Nanobody mutations against a ubiquitin-like domain-containing protein

The target is a ubiquitin-like domain-containing protein from Saccharomycetales.

Target sequence: MSEQPKEPKPETEHINIKVTDSSTDVFFKIKKTTQLKKVMDAFCKRTGKDHSALRFLYDGERIRDTDTPASLDIGDNDVIEAHTEQIGGALIY

Starting nanobody, numbered sequentially rather than by an antibody scheme: QVKLEESGGGSVQAGGSLRLSCAASGHISGYYDMGWFRQVPGKEREGVARINRGDGSTWYADSVRDRFTISQDNAKNTVYLQMNSLKLEDTAIYYCTLMSWSRDDVTEADVVWGQGTQVTVSS

In silico complex, binder last:
Amino acid sequence: MSEQPKEPKPETEHINIKVTDSSTDVFFKIKKTTQLKKVMDAFCKRTGKDHSALRFLYDGERIRDTDTPASLDIGDNDVIEAHTEQIGGALIY
Amino acid sequence: QVKLEESGGGSVQAGGSLRLSCAASGHISGYYDMGWFRQVPGKEREGVARINRGDGSTWYADSVRDRFTISQDNAKNTVYLQMNSLKLEDTAIYYCTLMSWSRDDVTEADVVWGQGTQVTVSS
């Protein structure tokens, strides 16, 4: 016998995400409330790259330091892409 | 050292079924998931299914949801992937994975990969 939902307690689970720069894949376990700055910093530490030299994208959109999986609706097993910053975020003549 | 032994791959006609098995051996401590990724040569490796050892929760890629079922036998450190209603696009090398982590707020997972098993679906 199924019960019509009254919304249960919010999920507190960790999700699995992959961060990749096309040559290195790194998998992380994080909460949906974790600020993605921690993930991006950990990826940079793992790969030896400077965070300021990379931009991180989810579904083509740039991730900010204060974003979380919850704020971007990032789900379990989703992918974050790291790309080299072409001109440090600004076009300078 | 954790080792993964995969079995159950092979060839089958579309609409058919296969069951993959993956047994973990060695010392496994901490929290971990087991599951499968798959790869068509020349394409990106994609996640297929995963099961959490602790609470048994599962995840499936949308492309396999309702056709594939992952299950575990914790006494044997073994997971199974039942693949039903197989389609041509399911043809790939299937890699068993074990991902482990600590309780930290942000944990890079340690990933062990199996050697891969070929699944071929023909019309």
């Amino acid at each position: 016998m199924s019960e019509q939902p009254k919304e249960p307690k919010p999920e507190t689970e960790h999700i699995n995400i992959k961060v990749t720069d096309s040559s290195t894949d790194v998998f992380f376990k994080i909460k949906k409330t974790t600020q993605l700055k921690k993930v991006m910093d950990a990826f940079c530490k793992r790969t030896g790259k400077d965070h300021s030299a990379l931009r991180f994208l989810y579904d083509g959109e740039r991730i900010r330091d204060t974003d979380t999986p919850a704020s971007l609706d990032i789900g379990d097993n989703d992918v974050i892409e790291a790309h080299t910053e072409q001109i440090g975020g600004a076009l300078i003549y | 050292q954790v080792k993964l032994e995969e079995s159950g791959g092979g060839s089958v006609q579309a609409g058919g079924s296969l069951r993959l098995s993956c047994a973990a051996s060695g010392h496994i401590s901490g929290y971990y998931d087991m599951g499968w990724f798959r790869q068509v040569p020349g394409k990106e490796r994609e996640g297929v299914a995963r099961i959490n050892r602790g609470d048994g929760s599962t995840w499936y890629a949308d492309s396999v949801r309702d056709r594939f079922t992952i299950s575990q036998d914790n006494a044997k450190n073994t997971v199974y992937l039942q693949m039903n209603s197989l389609k041509l696009e399911d043809t790939a090398i299937y890699y068993c994975t074990l991902m482990s982590w600590s309780r930290d707020d942000v944990t890079e997972a340690d990933v062990v990969w199996g050697q891969g098993t070929q699944v071929t679906v023909s019309s």

All structures and outcomes here are computed: a structure prediction, not an experiment, decides how each variant fares.

Versus the starting binder, Thr107→Ser with Ala109→Ile, both in CDR3, is predicted to bind far better. The backbone hydrogen bonds from binder 107 to target Lys29 and from binder 109 to target Phe27 persist. Alanine touches only Phe27, whereas isoleucine also reaches target Asn16, Phe28 and Lys29, although binder Val111 loses contact with Phe27. Fuller nonpolar coverage of this strand is the likely benefit, but the mutations are not separated. This variant becomes the parent sequence.

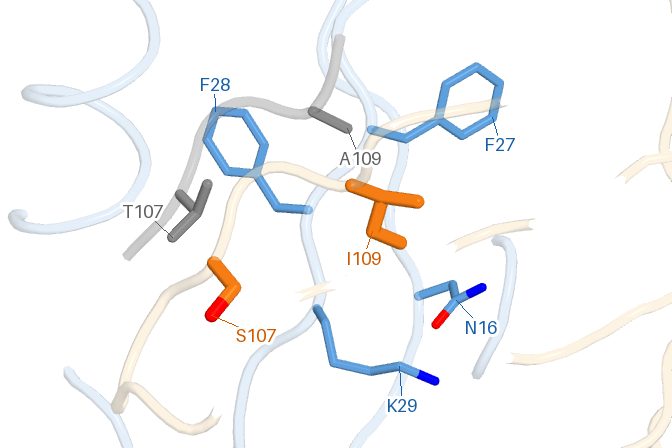
Ala109→Ile and Thr107→Ser beside target Asn16, Phe27, Phe28 and Lys29, with old side chains gray, new ones orange and target residues blue. Here and below, any dashes link polar atoms that lie close in one sampled model; the discussion ignores those that don't recur across predictions.

Adding Asp105→Asn and Ile109→Thr to CDR3 should make binding far weaker. The model no longer places the binder reliably. Asparagine lacks the charge for the salt bridge to target Lys38, and threonine is smaller and more polar than isoleucine, so either could be responsible. The parent sequence stays.

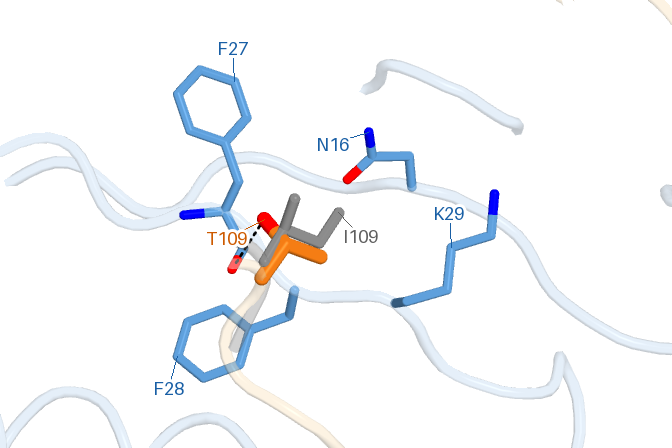
Ile109→Thr with target Asn16, Phe27, Phe28 and Lys29.

The Tyr32→Thr variant, in CDR1, is predicted to bind the target far worse and is dropped. Its binding mode is uncertain, and binder Tyr32 has no lasting target contact to explain the loss. The ring may support the nanobody's own loops.

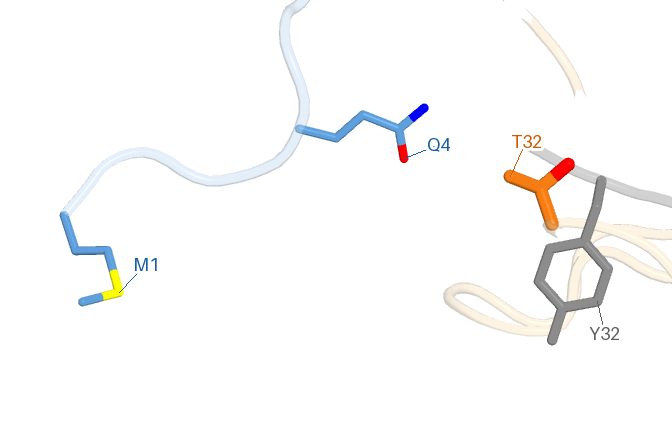
Tyr32→Thr with target Met1 and Gln4.

In the modelled complex, Tyr31→Phe with Asp33→Met in CDR1 sharply reduces affinity. No dependable arrangement emerges, and neither mutation is kept. Binder Tyr31 has no persistent target contact, but Asp33 forms a salt bridge with target Lys29 that neutral methionine cannot make. That is the likelier cause, though it is not isolated.

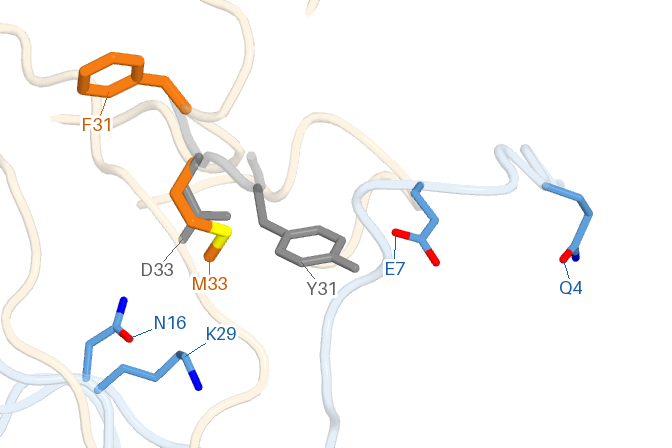
Asp33→Met and Tyr31→Phe with target Gln4, Glu7, Asn16 and Lys29.

For the Ser107→Arg and Ile109→Gln variant, predicted binding deteriorates. Both backbone hydrogen bonds survive, and the arginine adds a hydrogen bond to target His14 while lying against it and Lys29. The glutamine still meets target Phe27, Phe28 and Lys29 but loses Asn16, and the binder shifts position. The added contacts may not repay the cost of a polar group at 109 or a positive charge beside Lys29. The parent sequence is retained.

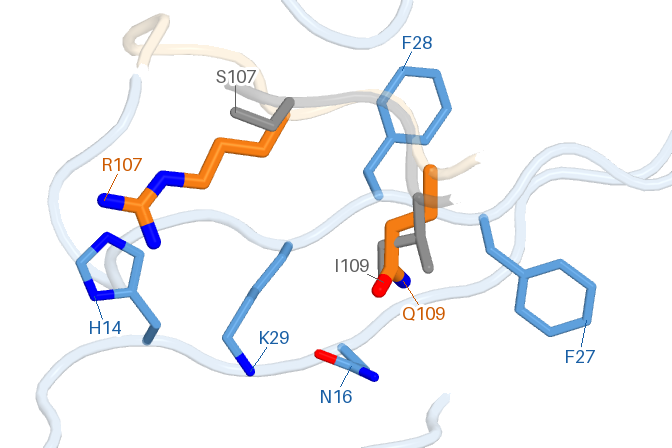
Ile109→Gln and Ser107→Arg with target His14, Asn16, Phe27, Phe28 and Lys29.

Versus the parent sequence, Ile109→Tyr is predicted to bind far worse. The model cannot settle on a complex, so the mutation is discarded. The space that isoleucine fills against target Asn16 and Phe27 to Lys29 probably does not accommodate a long, rigid phenol ring.

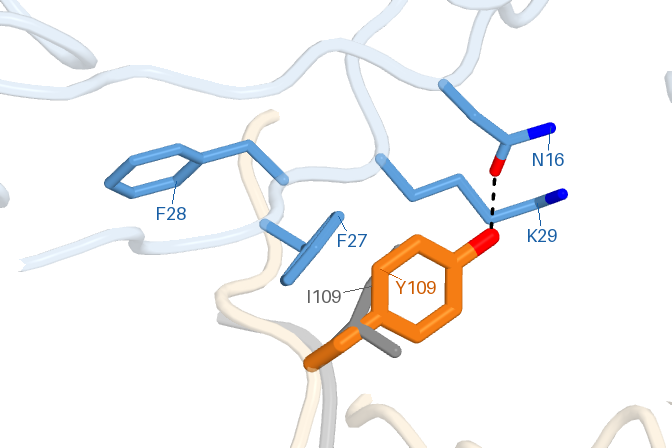
Ile109→Tyr with target Asn16, Phe27, Phe28 and Lys29.

Adding Tyr31→Gly and Ser107→Tyr should leave binding about the same. Binder position 31 has no stable target contact with either residue. Tyr107 keeps the backbone hydrogen bond to target Lys29 and also rests against that residue, while binder Val106 loses touch with target Ile30. Position 107 seems to work mainly through its backbone, leaving its side chain some freedom. The parent sequence is unchanged.

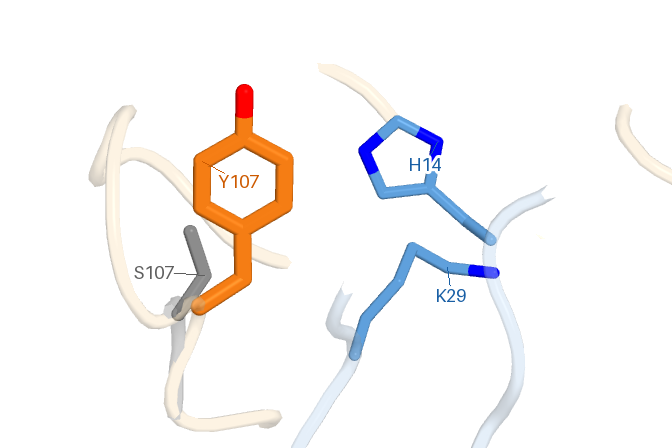
Ser107→Tyr with target His14 and Lys29.

The Arg50→Asn variant, in CDR2, is expected to bind the target worse and is not kept. The arginine lies against target Asn16, forms a salt bridge with Asp76 and hydrogen bonds to Asn77. The shorter, neutral asparagine only grazes Asn77. Arginine's reach and charge apparently outweigh any repulsion from nearby target Lys29.

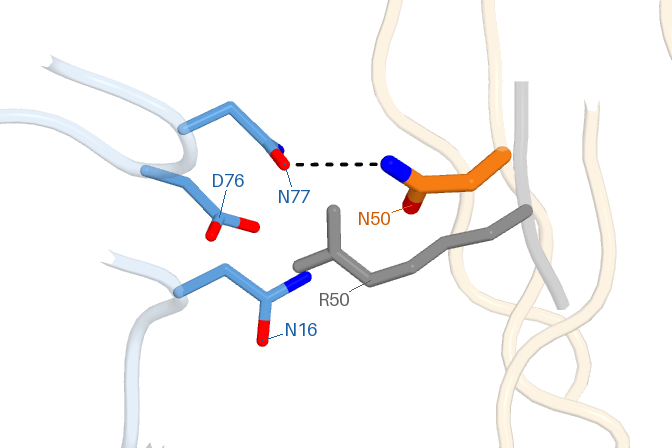
Arg50→Asn with target Asn16, Asp76 and Asn77.

For the binder in complex with the target, Asp33→Gln with Ile109→Ala brings a large predicted loss of affinity. The binder's placement becomes unreliable. Glutamine removes the charge facing target Lys29, and alanine removes most of the side chain covering that strand. Their shares of the loss are unknown, and both are set aside.

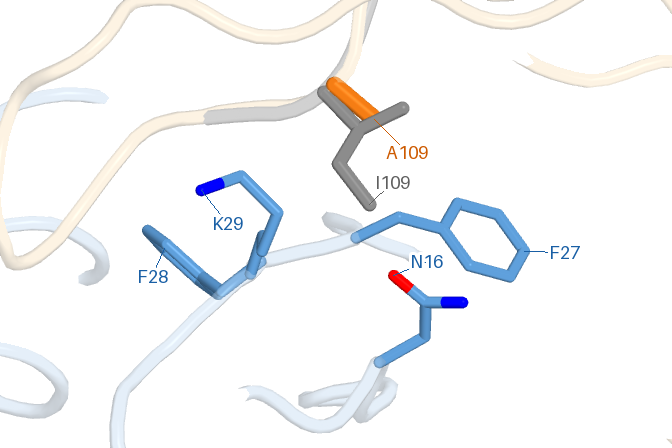
Ile109→Ala with target Asn16, Phe27, Phe28 and Lys29.

With Gly30→Phe in CDR1 and Asp105→Tyr in CDR3, binding probably deteriorates greatly. Again the model finds no trustworthy complex. Tyrosine cannot form the salt bridge to target Lys38. Binder Gly30 has no regular target contact, but a bulky replacement could distort its loop. Neither mutation goes forward.

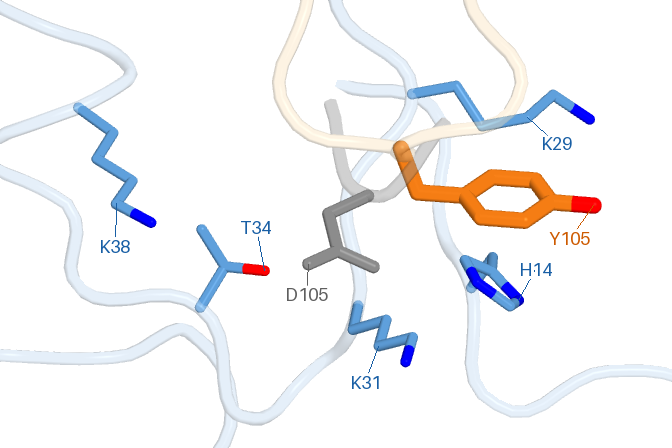
Asp105→Tyr with target His14, Lys29, Lys31, Thr34 and Lys38.

Versus the parent sequence, Trp101→Tyr with Asp110→Lys in CDR3 is predicted to bind better. Tyrosine rests against target Lys29 as tryptophan does, and position 110 has no sustained target contact before or after. Binder Val111 regains target Phe27, but binder Arg50 loses its hydrogen bond to target Asn77, and binder Asp55 approaches the similarly charged target Glu11. These mixed changes do not clearly explain the gain. Both mutations join the parent sequence.

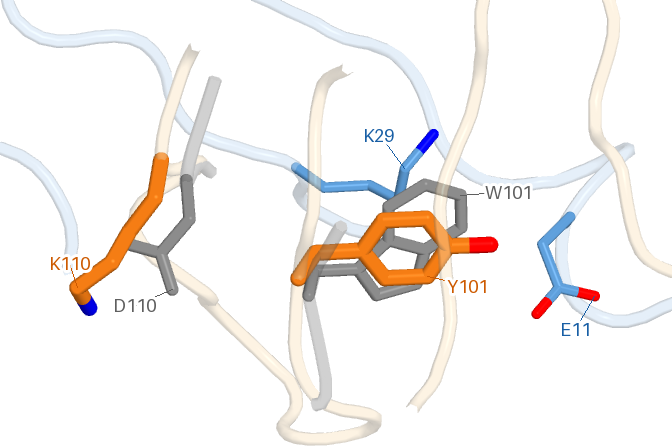
Trp101→Tyr and Asp110→Lys with target Glu11 and Lys29.

Adding Ile109→Ala and Val111→Ile should make binding far weaker. Alanine keeps its backbone hydrogen bond and contact with target Phe27 but gives up Asn16, Phe28 and Lys29. Ile111 touches Phe27 just as valine does. Binder Arg50 recovers its bond to target Asn77, and binder Asp55 moves away from target Glu11, yet neither appears to compensate. The lost coverage at 109 is the likeliest cause, and the parent sequence stands.

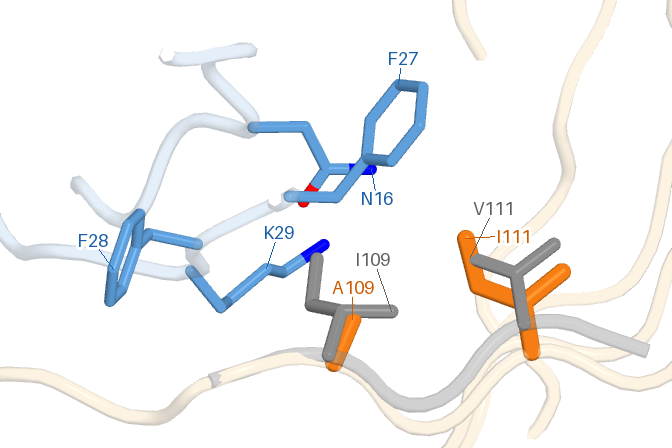
Ile109→Ala and Val111→Ile with target Asn16, Phe27, Phe28 and Lys29.

The Met99→Thr variant, in CDR3, is predicted to bind the target far worse and is rejected. Methionine lies against the ring of target Phe27, whereas threonine loses it and only brushes Asn16. Covering this aromatic ring seems to require a longer nonpolar side chain.

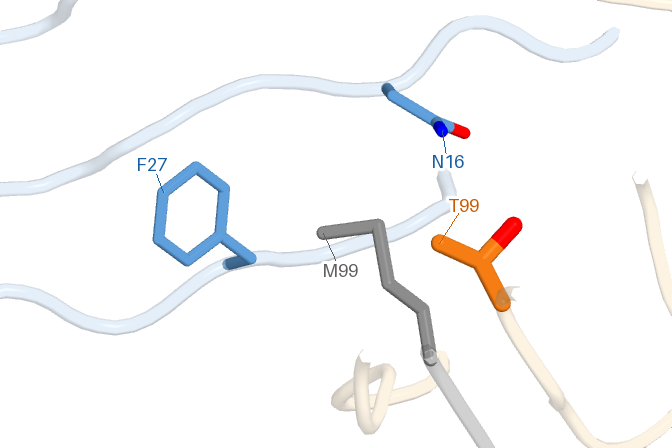
Met99→Thr with target Asn16 and Phe27.

In the modelled complex, Arg103→Pro in CDR3 enhances affinity. The arginine only skims target Pro10, and the proline makes no lasting target contact. Binder Val106 gains contact with target Thr34, so proline may act indirectly by holding the loop in a favorable shape. Binder Asp55 also leaves target Glu11, but that happens in the two preceding, poorer variants too. Pro103 enters the parent sequence.

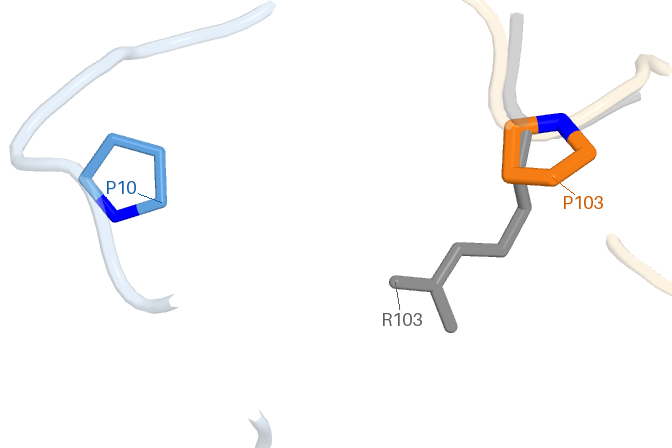
Arg103→Pro with target Pro10.

For the variant with Trp59→His in CDR2 and Ile109→His in CDR3, predicted binding falls steeply. Tryptophan covers target Asp76 and Asn77 and hydrogen bonds to the Asp76 backbone, while the smaller His59 hardly reaches Asp76. His109 keeps isoleucine's contacts and adds a hydrogen bond to target Asn16. This points toward the loss of Trp59, though burying a polar ring at 109 may also be costly. Neither is adopted.

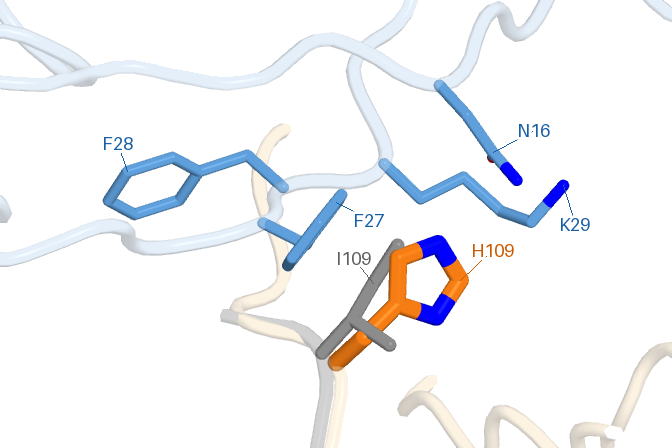
Ile109→His with target Asn16, Phe27, Phe28 and Lys29.

Versus the parent sequence, Arg50→Asn with Ile109→Val is predicted to bind far worse. Asn50 loses the salt bridge to target Asp76 and makes only glancing contact with Asn16 and Asn77. Valine holds target Phe27, Phe28 and Lys29 but falls short of Asn16. Arg50→Asn alone gives a smaller predicted loss on an earlier parent, which suggests that valine adds to the penalty. The parent sequence stays.

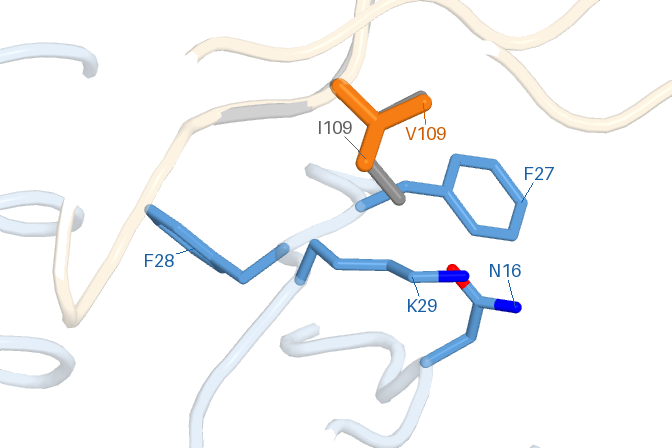
Ile109→Val with target Asn16, Phe27, Phe28 and Lys29.

The best design carries Trp101→Tyr, Arg103→Pro, Thr107→Ser, Ala109→Ile and Asp110→Lys. It is predicted to bind far better than the starting nanobody, with a confidently modelled interface.

Final sequence: QVKLEESGGGSVQAGGSLRLSCAASGHISGYYDMGWFRQVPGKEREGVARINRGDGSTWYADSVRDRFTISQDNAKNTVYLQMNSLKLEDTAIYYCTLMSYSPDDVSEIKVVWGQGTQVTVSS

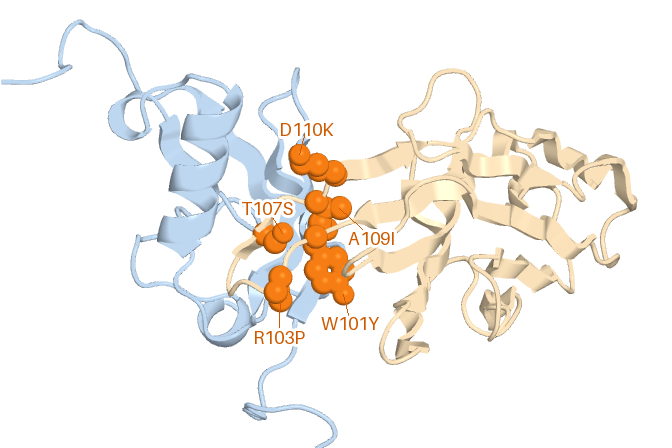
The final complex, with the target pale blue, the binder pale orange and side chains that differ from the start as orange spheres.

The predictions favor a binder whose CDR3 runs along the target strand from Phe27 to Lys29, with backbone hydrogen bonds from positions 107 and 109. Isoleucine is the preferred side chain at 109, where it also reaches target Asn16. Every variant replacing it fares worse, although only tyrosine is tried alone. Binder Met99 supplies the long nonpolar side chain that target Phe27 seems to need, alongside framework Phe37. Binder Tyr101 rests against target Lys29, Val106 covers target Ile30, Thr34, Lys38 and Val39, and proline is favored at 103.

Around this core, the predictions favor complementary charges. Binder Asp33 pairs with target Lys29, and binder Glu108, never varied, with target Arg46. Binder Asp105 pairs with target Lys38 earlier and with Lys31 in the final design. Target Asp76 and Asn77 suit the long, positive Arg50 and the broad ring of Trp59 in CDR2. The models argue against shortening Arg50 or Met99, placing tyrosine at 109, or swapping Tyr32 for threonine, despite its lack of steady target contact. On evidence from paired mutations only, they also discourage neutralizing Asp33 or Asp105 and shrinking Trp59. Binder positions 31 and 107 appear the most tolerant.